# Nanobody substitutions against an NlpC/P60 domain

The target was an NlpC/P60 domain-containing protein from Actinomycetes.

Target sequence: MSAAPAIDGSLASAVVAEAFKYIGTPYVSGGASPSGFDCSGFLQYVFAQVGVSLPRTSSAQAAAGYRVSASEARAGDLIYQPGHIGIYLGDGQHIAARSPGTPLKAGPVYMTSPQYIRVLG

Starting nanobody, numbered sequentially along the chain: QLQLVESGGGLVQAGGSLRLSCTASGSAWLMGWFRQGPGKEREFVAVISTKSGSTYYVDSVKGRFTISRDNAKNTLYLQMNSLKSEDTAVYYCAAEGPYDRDDAMYWGKGTRVTVSS

Nothing was measured at the bench; all structures and binding effects here are computed predictions.

## CDR2, its flanks and the other loops

Step 1 changed the binder's D to E at position 102, which was predicted to leave stability about the same. D102 had made a backbone hydrogen bond to target K105, whereas E102 had no lasting contact, so that bond seemed dispensable. The starting design remained the reference, the running best on which each step was built.

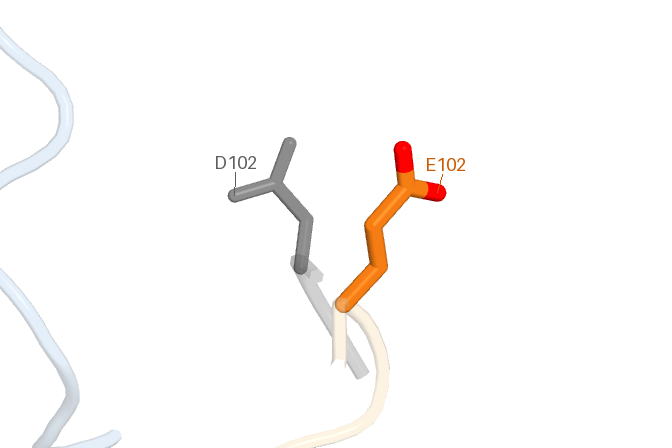
D to E at position 102, old side chain gray and new orange, with no target residue (blue in other close-ups) near enough to draw. Dashes in these pictures mark polar contacts in a single prediction; the discussion ignores those that don't recur across predictions.

Step 2 combined A to S at position 28 with S to L at position 49. The pair was predicted to stabilize the complex greatly and became the reference. Position 49 traded a hydrogen bond to target D91 for packing against target L89 and D91, and binder S52 gained a backbone bond to D91. Position 28 had no persistent contact before or after. Hydrophobic packing by leucine is a plausible explanation, though neither substitution was tested alone.

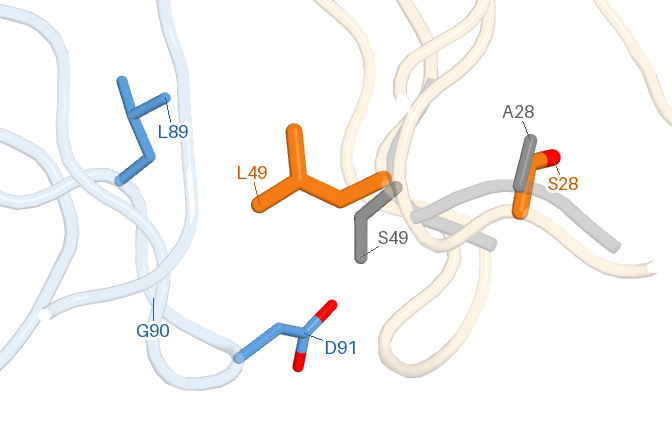
S to L at position 49 and A to S at position 28, with target L89, G90 and D91.

In step 3, L to D at position 49 and Y to W at position 56 were predicted to destabilize the complex severely. L49 had rested on target L89 and D91, and Y56 on target S13 and V16, but the variant could not be placed reliably. Aspartate may have repelled D91, or tryptophan may have been too bulky.

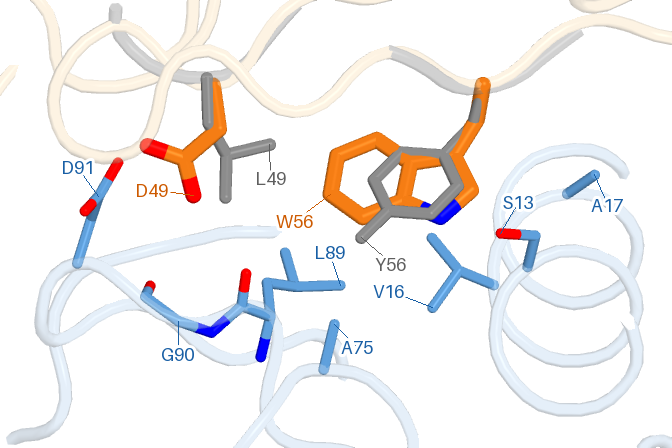
L to D at position 49 and Y to W at position 56, with target S13, V16, L89 and D91.

Step 4 paired D to E at position 102 with D to G at position 103. Predicted stability rose, and both entered the reference. G103 kept the backbone hydrogen bond to target K105, while position 102 lost its own and only grazed that lysine. Since E102 alone had been neutral in the starting design, glycine was the likelier contributor, perhaps by easing strain in the loop.

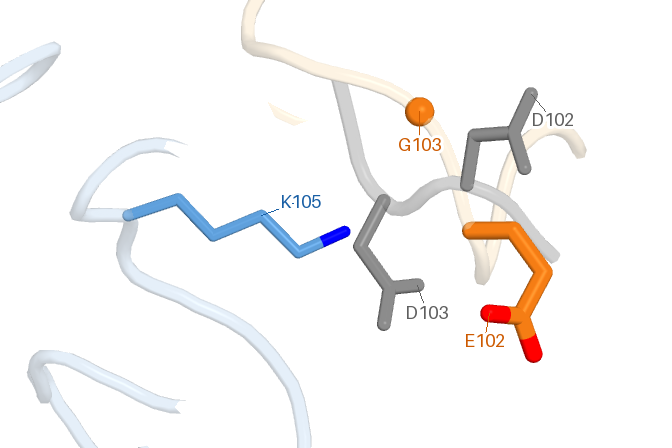
D to E at position 102 and D to G at position 103, beside target K105.

Step 5, L to Y at position 49 with R to V at position 101, brought a large predicted destabilization. No trustworthy binding arrangement emerged to compare with L49's packing on target L89 and D91 or R101's backbone bond to target K105. The ring may have fitted poorly, or the branched valine may have distorted CDR3.

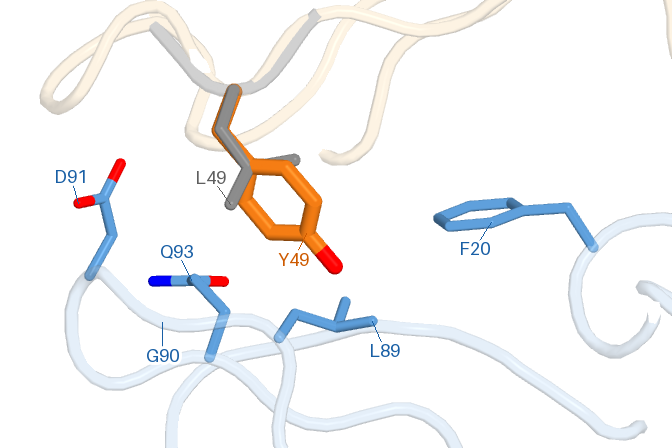
L to Y at position 49, with target F20, L89, D91 and Q93.

Step 6 introduced L to R at position 49 and E to A at position 96, and was also predicted to destabilize the complex heavily. The binder's placement became uncertain. Arginine put a charge where leucine had met target L89, and alanine shortened a side chain that had lain against target A106 and G107; either could have mattered.

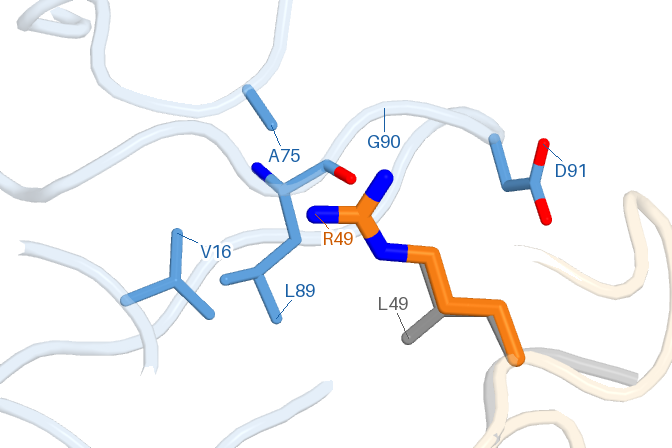
L to R at position 49, with target V16, A75, L89 and D91.

## Facing the target's strands and helix

Step 7 made a single substitution, E to I at position 96, which was predicted to stabilize the complex and joined the reference. Both residues packed against target A106 and G107. That small, uncharged patch offers a carboxylate no charged partner, so a hydrophobic side chain was probably cheaper to bury there.

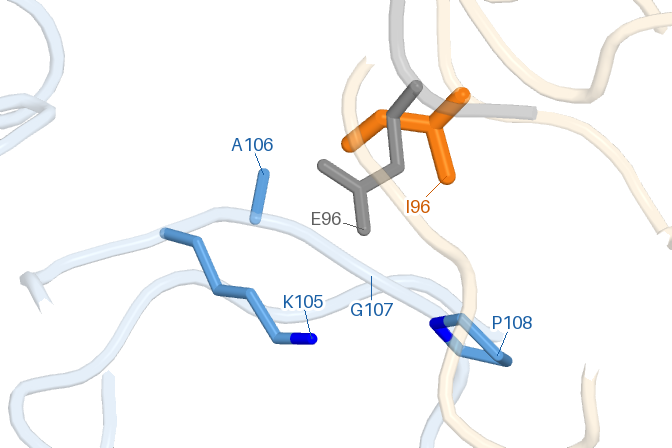
E to I at position 96, with target K105, A106, G107 and P108.

With Y to S at position 56, step 8 was predicted to destabilize the complex sharply. Tyrosine had packed against S13 and V16 on the target's helix. Serine still touched V16 and hydrogen-bonded to S13, and binder E102 gained a salt bridge to target K105, but binder F34 lost target I23. The new polar contacts apparently could not replace the ring's broad packing.

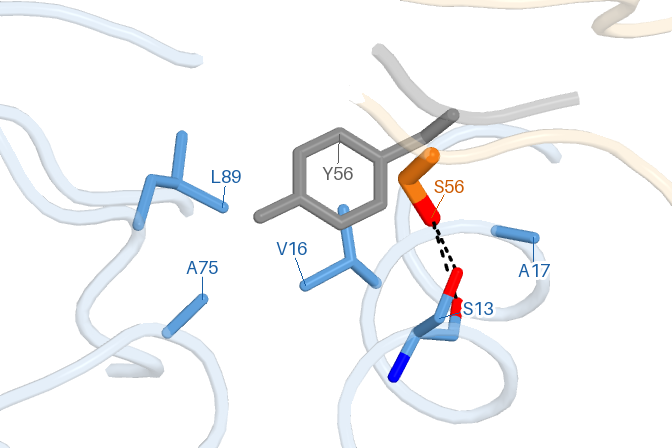
Y to S at position 56, with target S13, V16 and A17.

Step 9 changed L to F at both positions 30 and 49, and the modelled complex became much less stable. L30 had only brushed the target, whereas F30 reached its F20 and A106. F49 kept target L89 but exchanged G90 and D91 for F20 and Q93. Meanwhile, binder K51 lost target D91 and binder I96 lost target G107, suggesting that the rings fitted at their neighbours' expense.

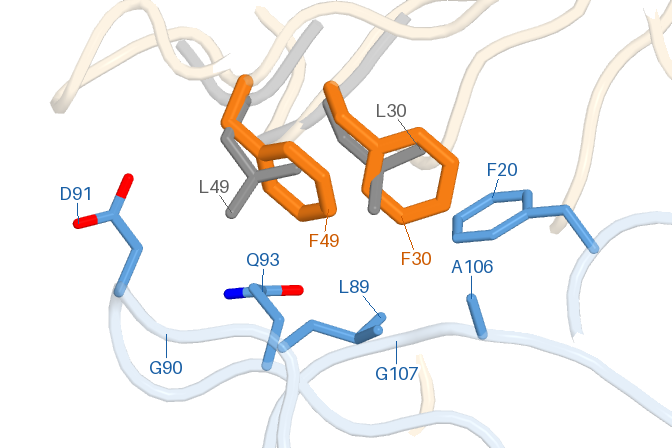
L to F at positions 30 and 49, with target F20, L89, Q93 and A106.

In step 10, Y to L at position 56 came with M to W at position 105, for a strong predicted destabilization. L56 still met target S13 and V16, while W105 kept target I23 and swapped K105 for F20. The binder shifted: its W29 moved from target P108 to L89 and A106, its F34 left I23, and its L49 left L89. Tryptophan's bulk or the missing tyrosine could have caused this.

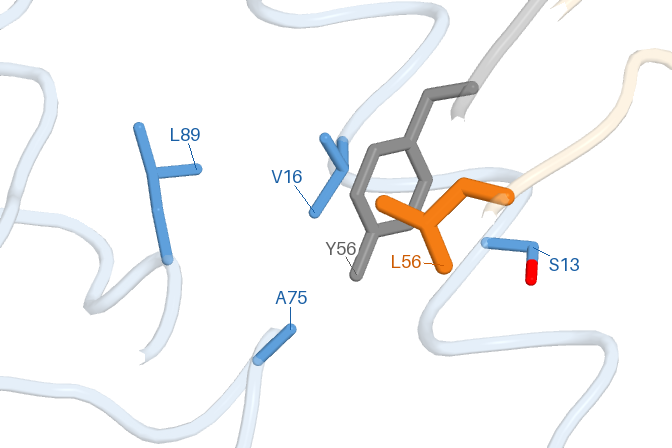
Y to L at position 56, with target S13, V16, A75 and L89.

## Around target D91 and K105

Step 11, K to R at position 51, made no appreciable difference to predicted stability, so lysine stayed. Both residues packed against target D91 and made a backbone hydrogen bond to it, as might be expected of two long, positively charged residues.

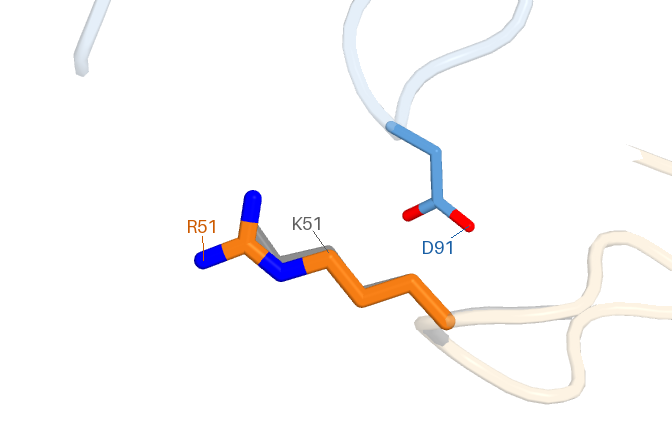
K to R at position 51, beside target D91.

Step 12 substituted G to L at position 103 and was predicted to destabilize the complex. The backbone bond to target K105 survived, and binder L30 gained contact with target F20, so the contacts did not explain the loss. The loop may have needed glycine's conformational freedom.

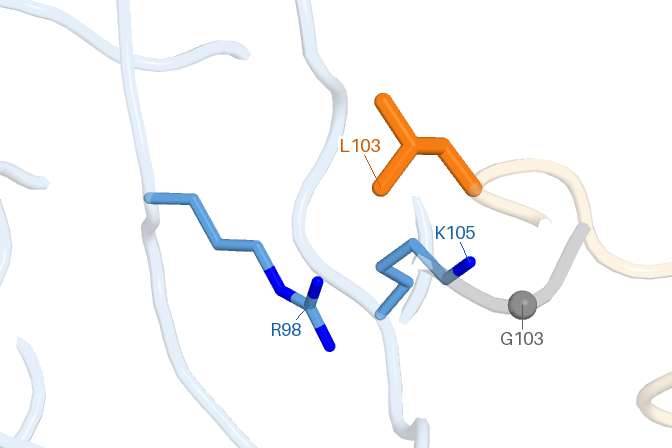
G to L at position 103, with target R98 and K105.

After T to V at position 50 in step 13, computed stability was essentially unchanged, and the reference kept threonine. Either residue merely skimmed target D91, which suggests the hydroxyl contributed little.

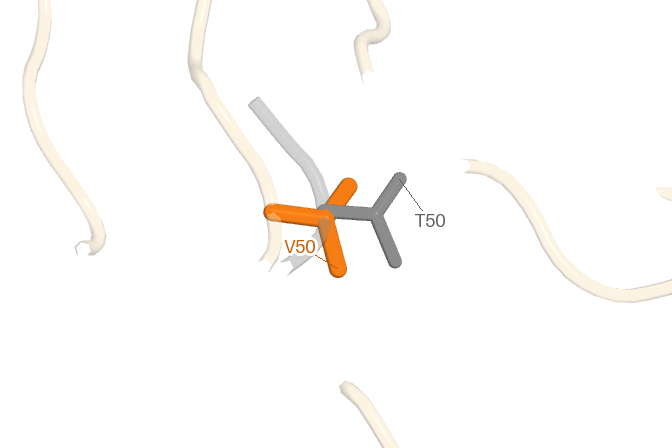
T to V at position 50, with no target residue close enough to show.

Step 14 joined I to P at position 96 with M to F at position 105, a combination predicted to destabilize the complex. Proline hardly reached target A106, where isoleucine had covered both A106 and G107. Phenylalanine retained target I23 but lacked methionine's contact with K105. Both sites lost packing, so neither could be singled out.

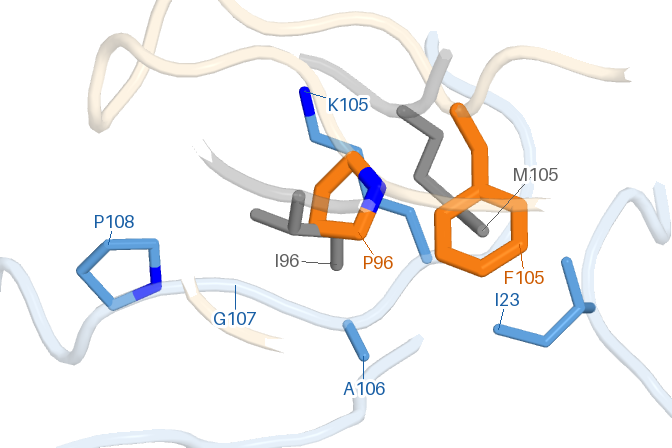
I to P at position 96 and M to F at position 105, with target I23, K105, A106 and G107.

Step 15 changed L to I at position 49, and predicted stability fell steeply. Leucine's packing across target L89, G90 and D91 dwindled to glancing contacts with L89 and D91, and binder K51 lost its backbone bond to D91. These side chains are isomers, so shape appeared to matter beyond hydrophobicity: isoleucine branches closer to the backbone.

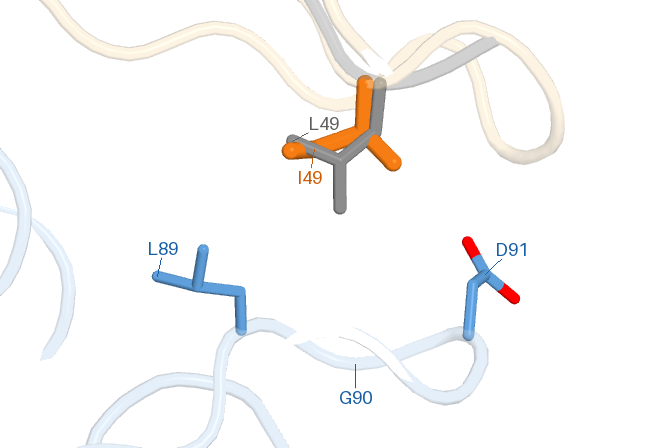
L to I at position 49, with target L89, G90 and D91.

In step 16, V to T at position 47 and S to D at position 52 were predicted to destabilize the complex greatly. V47 had packed against target F20 and S52 had hydrogen-bonded to target D91, but the variant had no dependable placement. A hydroxyl against an aromatic ring and a carboxylate beside another carboxylate were both possible penalties.

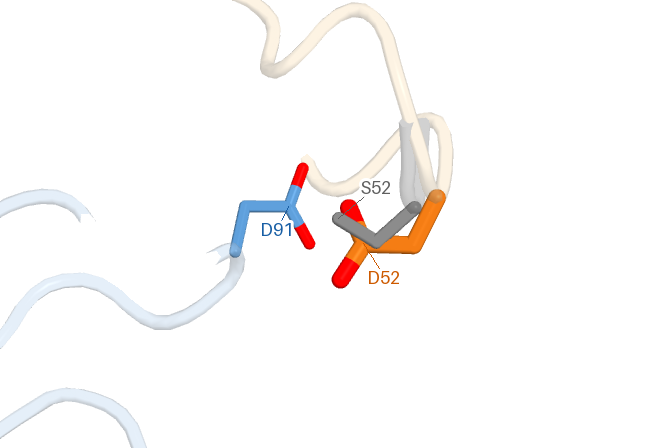
S to D at position 52, beside target D91.

Step 17, G to I at position 103, lowered the predicted stability of the complex. Isoleucine preserved the backbone bond to target K105 and added packing on target P108, so lost contacts were not the explanation. As with leucine, and possibly the original aspartate, a side chain here may have strained the loop.

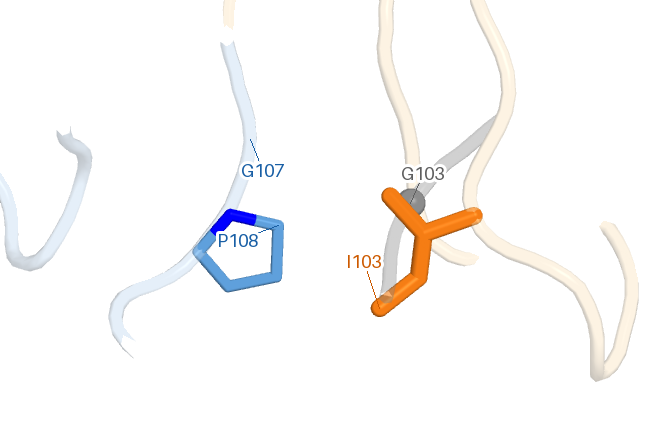
G to I at position 103, with target G107 and P108.

## The whole interface

The best design was the reference from step 7: QLQLVESGGGLVQAGGSLRLSCTASGSSWLMGWFRQGPGKEREFVAVILTKSGSTYYVDSVKGRFTISRDNAKNTLYLQMNSLKSEDTAVYYCAAIGPYDREGAMYWGKGTRVTVSS

It carried S28, L49, I96, E102 and G103, and was predicted to form a far more stable complex than the starting nanobody, with a confidently modelled interface.

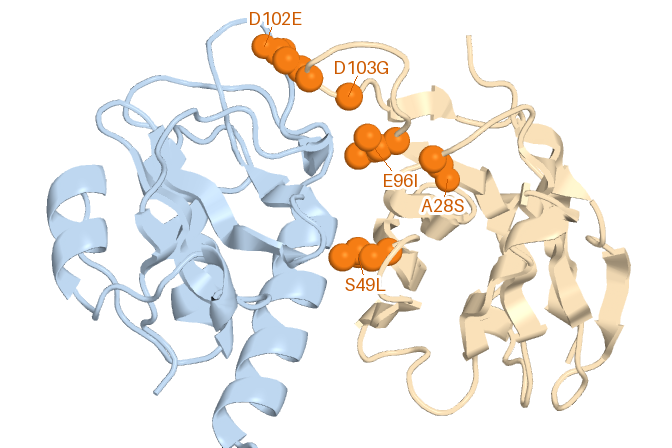
The final complex, target pale blue and binder pale orange, with side chains that differ from the start as orange spheres.

The predictions favored leucine at binder position 49, against target L89, G90 and D91, with K51 (or R51) and S52 hydrogen-bonding to D91. They favored tyrosine at 56 against target S13 and V16, hydrophobic isoleucine at 96 over target A106 and G107, and glycine at 103 beside target K105. Binder F34, F44, V47 and M105 supplied nonpolar packing around target A17, F20 and I23, while binder W29 covered target Q93 and P108. Positions 50 and 102 tolerated conservative substitutions.

The predictions disfavored isoleucine at 49, serine at 56 and bulky aliphatic residues at 103. Charged or aromatic residues at 49, aromatics at 105 and an acid at 52 also looked unfavorable, though only in paired substitutions. Overall, preserving the fit of the existing interface seemed to count for more than adding contacts.